# Antibody mutations at an exposed lysine of biotin carboxyl carrier protein

A lysine flanked by methionine and valine poses a mixed chemical problem: a binder must accommodate a positive charge while covering the greasy side chains beside it. Such a site, with glutamates nearby, is the one addressed here on the bacterial biotin carboxyl carrier protein of acetyl-CoA carboxylase.

Target sequence: MVVPEDEAAQNASLIKSPMVGTFYRSPTPDAPPFIQVGSIVQPDTIVCILEAMKVMNEIKAGLHGKVTEILAENASPVEFGQPLFRLGPV

Starting antibody Fv: VH: QVHLQQSGAELMKPGASVKISCKATGYIFTRYYIEWVKQRPGHGLEWLGEIQPFLGKAHYNEKFKGKATFTTDTSSNTAYMQLSSLTSEDSAVYYCSRMDGLTGDAYWGQGTSVTVSS VL: DIVMTQATPSIPVTPGESVSISCRSNKSVVPGDPDNALYWFLQRPGQSPRLLIFRDDLRASGVPDRFSGSGSGTAFTLRISRVEAADVGIYFCLQDLGDISTFGAGTKLELK

Here is the predicted structure of the unmutated complex.
């Protein structure tokens, strides 16, 4: 089994959902998103909220990088391991 | 520590409306649903519904649609329930609660007694 | 709508005995579904309800291990071993389907 180099690099550059839940980009409906394309994140940067079991959970980036793409839709369900954001070089 | 403080007892006339408050302290108000529960003697607990302060999204027990209305004020960390067109069947103790389905931490207000004179 | 049935309205008990309280739903609980779970509450006289069991069989914080939840599908049981006087009260089950929740009618545990 061989994982292509491009695919492995893309997976290492992803912020993935740590749980099943509903994805939200903002801390409140009227607030700007936590991050957007072009944002620079550190491992402890809050990037989104995932709602599960009546709880709104703040999700940390867990990685350092620059957001290049948002891969999940606001207010939509996500699965464990689902890519949420793609990161590139700062 | 988490605490839910409800407003005091209400004595009401039929046909009136009442608004019950539930002030939350000790946690981030927008992170949890507030549940509303009715308890009449002899009828046990009835789930009225819930509201998510972050989303403004409410779910109502169909039996109580049009009777109960939920709102929140995130600037004061307070949830409200309004009961309209009161009848004697609305006489009950009403609770707010905050449940964490991930950890099993749950907190209940002390209850608000509403009495509707017949 | 969900109908939660607790068929036994009252159970007399002597301290030290074990007791089981049943709860049935007309809507099957789906294991692992965050929007479909069963809960158990105790309400002691004059007090607000207290959560005992969440997500079918997990004990809430501070609840002793003599309380255990079990069951699947449409039938669930709360077992209390070595009943104590402080366990007196009314036990309610609740099924949470995400956008609606329904309590059972309650089962009163009382001393003989």

Nothing here was measured, and all structures and effects on binding are computed predictions. Residues marked HC or LC belong to the antibody's heavy or light chain, and unmarked residues belong to the target. Numbering runs sequentially along each chain and follows no antibody scheme.

The site centres on a turn carrying M53 and K54, between strands that supply E51, A52, V55, M56 and E58. Y24 and the loop from S26 to P29 lie alongside. Each round is compared with the parent, the best design up to that point.

## 1. HC Y32L + HC F54L

HC Y32L + HC F54L is predicted to diminish binding, and the starting design remains the parent. HC Y32 in CDR-H1 rests against V55, while HC F54 in CDR-H2 spreads across Y24, M56 and the S26 to P29 loop. The variant cannot be placed reliably on the target, so its contacts are unknown. Leucine is hydrophobic but lacks a broad, flat ring, which may matter at either position or both.

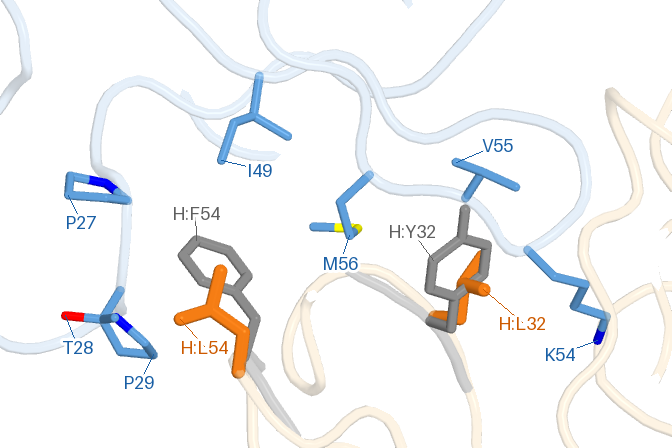
HC Y32L + HC F54L, laid onto the parent's pose near P27, T28, P29, V55 and M56, with old side chains gray, new ones orange and target residues blue. These views use one predicted model apiece and draw its polar contacts as dashes; some don't hold up in repeat predictions, and the text doesn't count them.

## 2. HC Q52N + HC G101A

HC Q52N + HC G101A is predicted to boost binding greatly and becomes the parent. In CDR-H2, the shorter HC N52 gives up close contact with M56 and only grazes E51. In CDR-H3, HC G101 makes a backbone hydrogen bond with M53, whereas HC A101 lies against that methionine. HC D100 also loosens its contact with V55.

The added methyl group may suit the nonpolar M53 and restrain a flexible loop. However, the contacts hardly account for so large a gain, and neither mutation is tested alone.

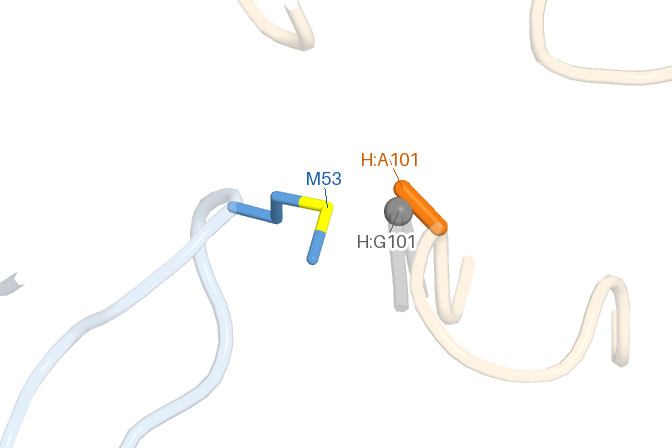
HC G101A beside M53.

## 3. LC R55H + LC D96N

With LC R55H + LC D96N, predicted binding is essentially unchanged, so the parent stays. At LC 55 in CDR-L2, histidine leans on M53 as arginine does. In CDR-L3, neutral LC N96 loses the aspartate's salt bridge to K54 and keeps only a marginal contact. That bridge appears dispensable in this pairing, perhaps because HC E50 also offers the lysine a negative charge.

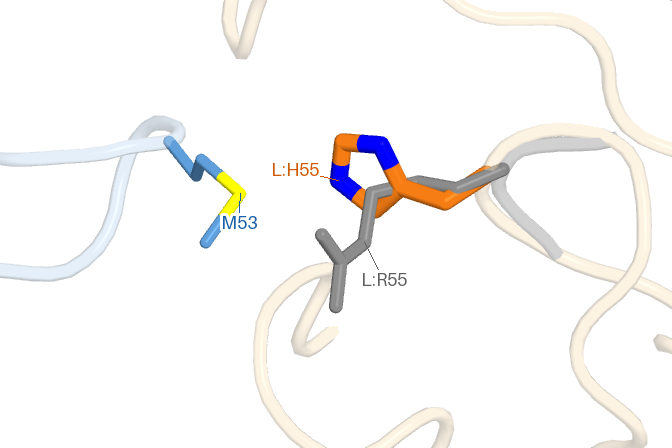
LC R55H beside M53.

## 4. HC R31F + LC D99H

The pair HC R31F + LC D99H is predicted to boost binding and is carried forward. HC R31 in CDR-H1 touches M56, shares a backbone hydrogen bond with it and forms a salt bridge with E58. HC F31 keeps the backbone bond and lays its ring against both M56 and E58. In CDR-L3, LC D99 has no lasting target contact, while LC H99 just reaches K54.

Aromatic coverage of the strand may be worth more than an exposed salt bridge, although the LC mutation could also contribute.

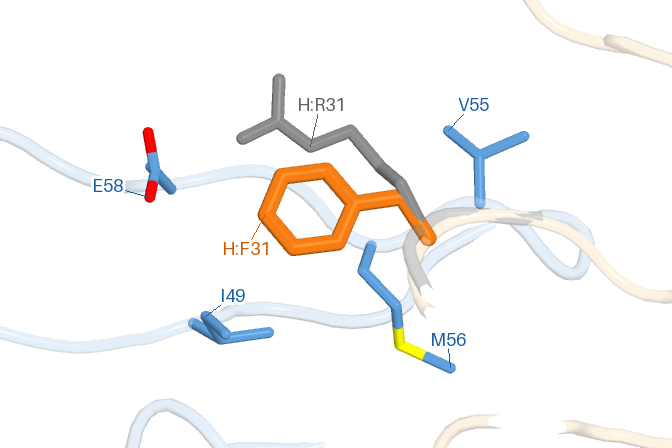
HC R31F near I49, V55, M56 and E58.

## 5. HC D100T + HC A101V

HC D100T + HC A101V is predicted to diminish binding and is discarded. HC T100 skims V55 much as the aspartate does, but HC V101 retains little of alanine's contact with M53. Elsewhere, HC Y33 no longer sits snugly against E51. Adjacent β-branched residues restrict the backbone and may distort CDR-H3, so extra hydrophobic bulk need not bring closer contact.

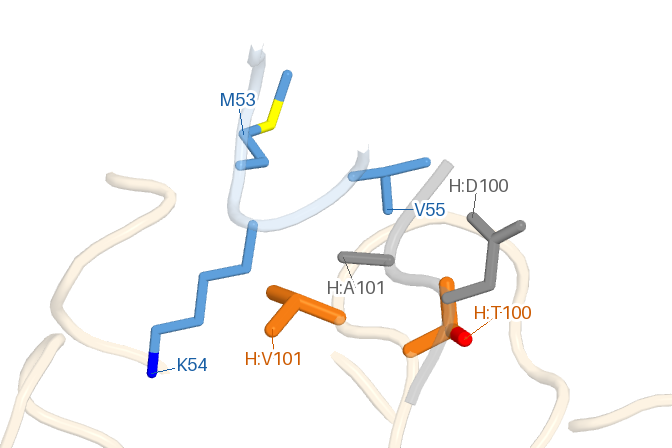
HC D100T + HC A101V near M53, K54 and V55.

## 6. HC Y33I

On its own, HC Y33I is predicted to diminish binding sharply, leaving the parent in place. HC Y33 in CDR-H1 hydrogen-bonds to E51 and lies against both E51 and K54. Isoleucine still touches K54 and gains a backbone hydrogen bond with it, but loses E51.

The lysine also changes partners. Its salt bridge to HC E50 and hydrogen bond to the LC G98 backbone give way to a bridge with HC E35 and contact with HC M99. Tyrosine thus seems both to engage E51 and to position K54.

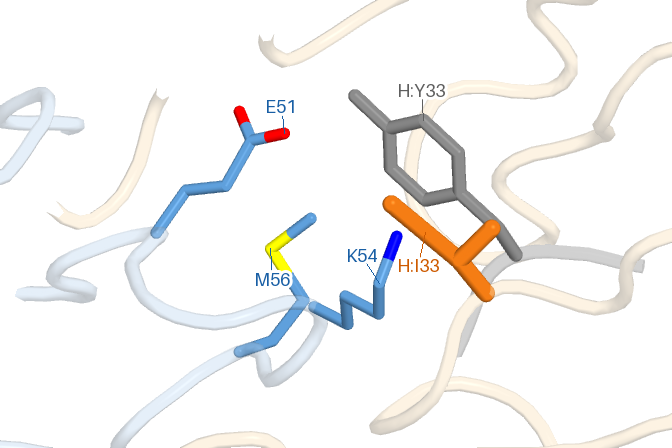
HC Y33I near E51, K54 and M56.

## 7. HC L102Q

HC L102Q is predicted to boost binding, and this variant becomes the parent. Leucine at this CDR-H3 position contacts M53 and V55. Glutamine preserves those contacts and adds a hydrogen bond to the backbone of A52. The likely advantage is that its methylene groups cover the nonpolar side chains while its amide satisfies a polar backbone group that leucine's side chain cannot.

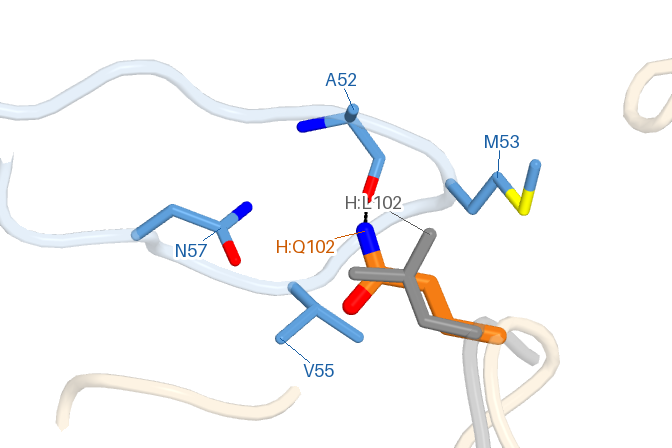
HC L102Q near A52, M53, V55 and N57.

## 8. HC E50G

The mutation HC E50G is predicted to diminish binding and is not kept. The CDR-H2 glutamate forms a salt bridge with K54, whereas glycine makes no persistent contact. K54 pairs with HC E35 instead, and HC F31 gains contact with I49, but these evidently do not compensate. The position of the acid seems to matter, although glycine may also leave a cavity or loosen the backbone.

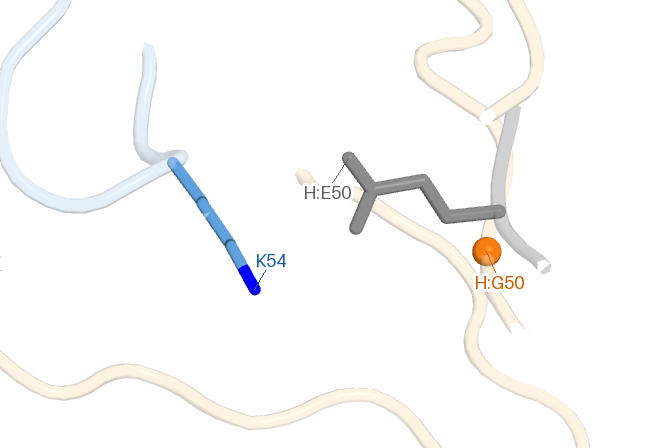
HC E50G beside K54.

## 9. HC F31I + HC Y33W

HC F31I + HC Y33W is predicted to diminish binding substantially, and the parent is retained. HC I31 keeps the backbone bond with M56 but loses the ring's contacts with M56 and E58. HC W33 still hydrogen-bonds to E51 and touches K54, yet fits less closely against E51. K54 loses LC G98 and gains HC E35, while HC A101 acquires a backbone bond with M53.

Preserving the hydrogen bond to E51 is therefore not enough here. The larger indole may displace the lysine, but lost coverage at HC 31 could be equally responsible.

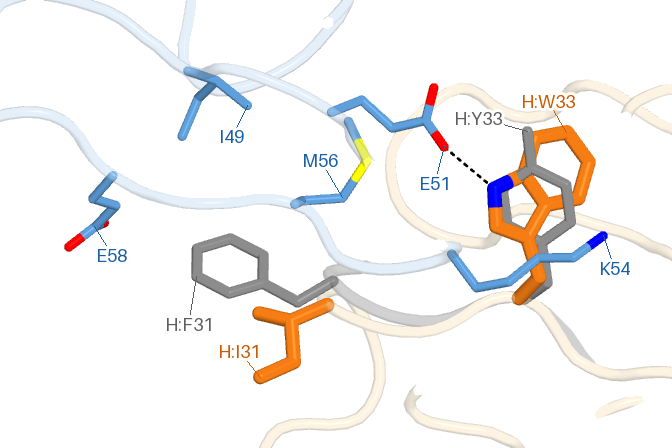
HC F31I + HC Y33W near I49, E51, K54, M56 and E58.

## 10. LC A60G

LC A60G leaves predicted binding about level and is not adopted. Neither alanine nor glycine at this CDR-L2 position makes sustained contact with the target, so removing the methyl group presumably costs the interface little.

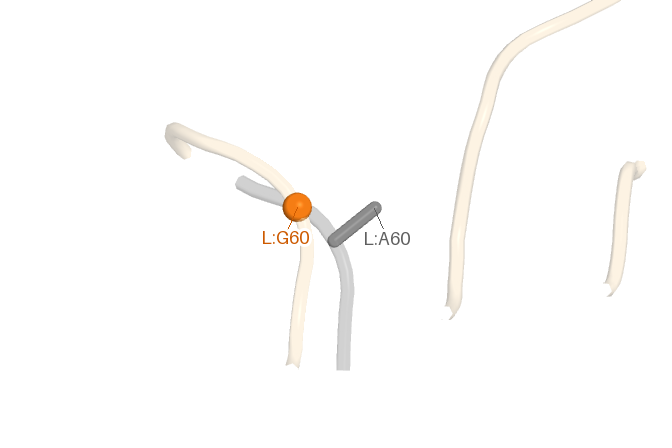
LC A60G, with no target residue close enough to be drawn.

## 11. HC D100N + LC L38I

For HC D100N + LC L38I, the prediction is no appreciable change, and the parent stands. HC 100 only brushes V55, whether it carries an acid or an amide. LC 38 in CDR-L1 stays out of steady contact as either leucine or isoleucine.

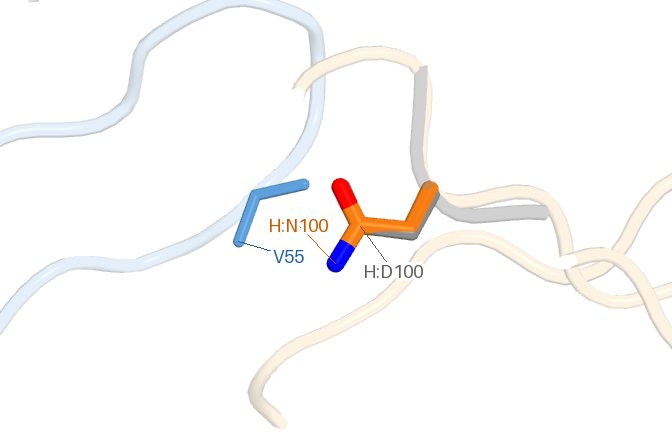
HC D100N beside V55.

## 12. HC Y33S + HC N52K

HC Y33S + HC N52K is predicted to diminish binding severely and is set aside. The small HC S33 loses E51 and scarcely reaches K54. HC K52 forms a salt bridge with E51, where asparagine has only faint contact with E51 and M56. As in round 6, K54 leaves HC E50 and LC G98 for HC E35 and HC M99.

This recurring shift points to the missing tyrosine, though the new lysine may carry its own cost. Pairing a charge with E51 does not rescue the design.

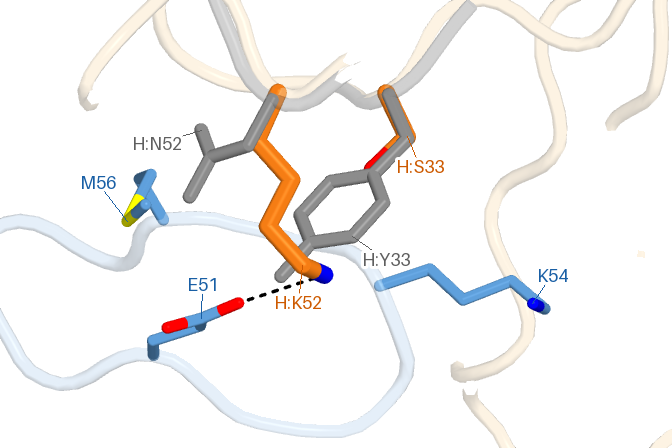
HC Y33S + HC N52K near E51, K54 and M56.

## 13. HC D100N + LC V30P

Combining HC D100N + LC V30P has little predicted effect on binding, so neither is kept. HC N100 remains at the fringe of V55. At LC 30 in CDR-L1, neither valine nor proline engages the target steadily, and the loop apparently tolerates proline's backbone constraint.

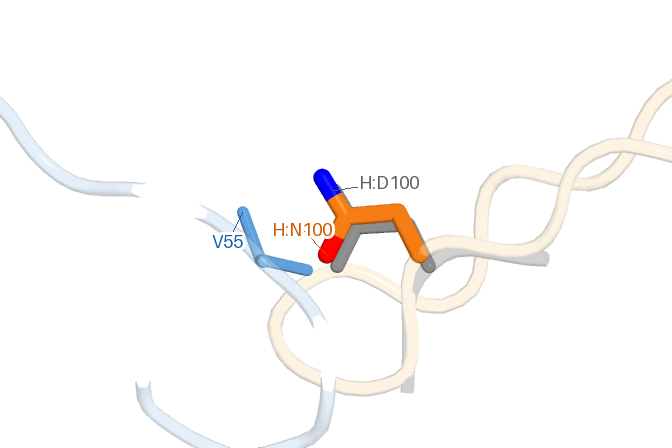
HC D100N shown with V55.

## 14. LC V30P + LC D96I

LC V30P + LC D96I is predicted to bind about as well as the parent, which stays. LC P30 again makes no lasting contact. LC I96 exchanges the salt bridge with K54 for a glancing touch. Together with round 3, this suggests that the acid at LC 96 matters less than the one at HC 50.

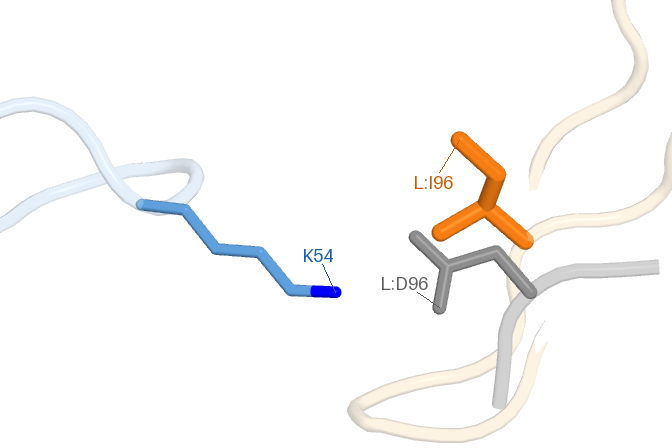
LC D96I beside K54.

## 15. HC D100N

HC D100N alone makes no clear difference to predicted binding and is not carried forward. The asparagine settles closer against V55 than the aspartate does, and HC F54 gains contact with P29. These additions bring no evident benefit, and rounds 11 and 13 likewise suggest that charge at HC 100 is unimportant.

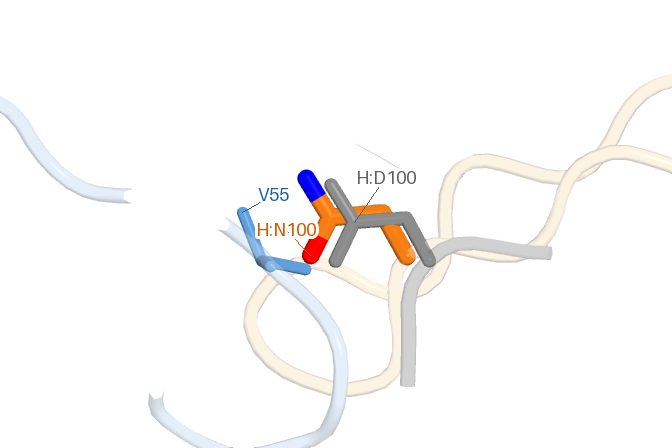
HC D100N and the neighbouring V55.

## The resulting design and what the target favors

The best design is the round 7 variant, which carries HC R31F + HC Q52N + HC G101A + HC L102Q + LC D99H. It is predicted to bind far better than the starting antibody, with a confidently modelled interface.

Final sequence: VH: QVHLQQSGAELMKPGASVKISCKATGYIFTFYYIEWVKQRPGHGLEWLGEINPFLGKAHYNEKFKGKATFTTDTSSNTAYMQLSSLTSEDSAVYYCSRMDAQTGDAYWGQGTSVTVSS VL: DIVMTQATPSIPVTPGESVSISCRSNKSVVPGDPDNALYWFLQRPGQSPRLLIFRDDLRASGVPDRFSGSGSGTAFTLRISRVEAADVGIYFCLQDLGHISTFGAGTKLELK

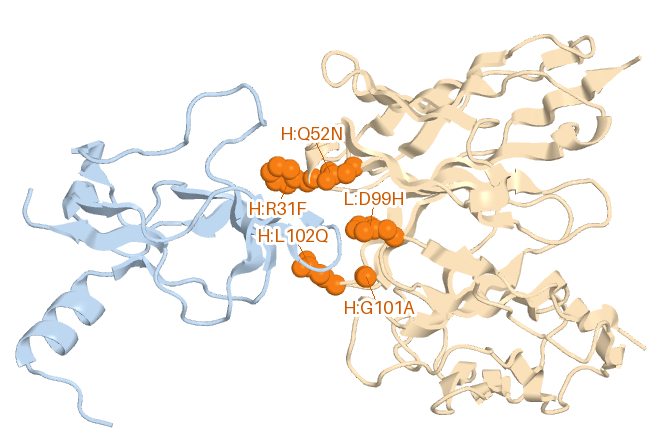
The final complex, with the target pale blue, the antibody pale orange and side chains that differ from the start as orange spheres.

The predictions favor a precise setting for K54: tyrosine at HC 33 lying along it and hydrogen-bonding to E51, glutamate at HC 50 balancing its charge, and the LC G98 backbone accepting a hydrogen bond. The salt bridge from LC D96 appears optional.

Around the lysine, they favor close nonpolar coverage. Glutamine at HC 102 covers M53 and V55 while bonding to the A52 backbone, and LC P34 and LC R55 also flank M53. Aromatic rings at HC 31, HC 32 and HC 54 cover M56, V55 and the Y24 patch, respectively. The support for those rings, for the compact HC N52 and HC A101, and for LC H99 comes from paired mutations only.

The changes to avoid are replacing HC Y33, removing the acid at HC 50, exchanging both HC Y32 and HC F54 for leucine, and placing β-branched residues together at HC 100 and HC 101. A new salt bridge or an extra contact is not expected to offset disturbing the way K54 is held.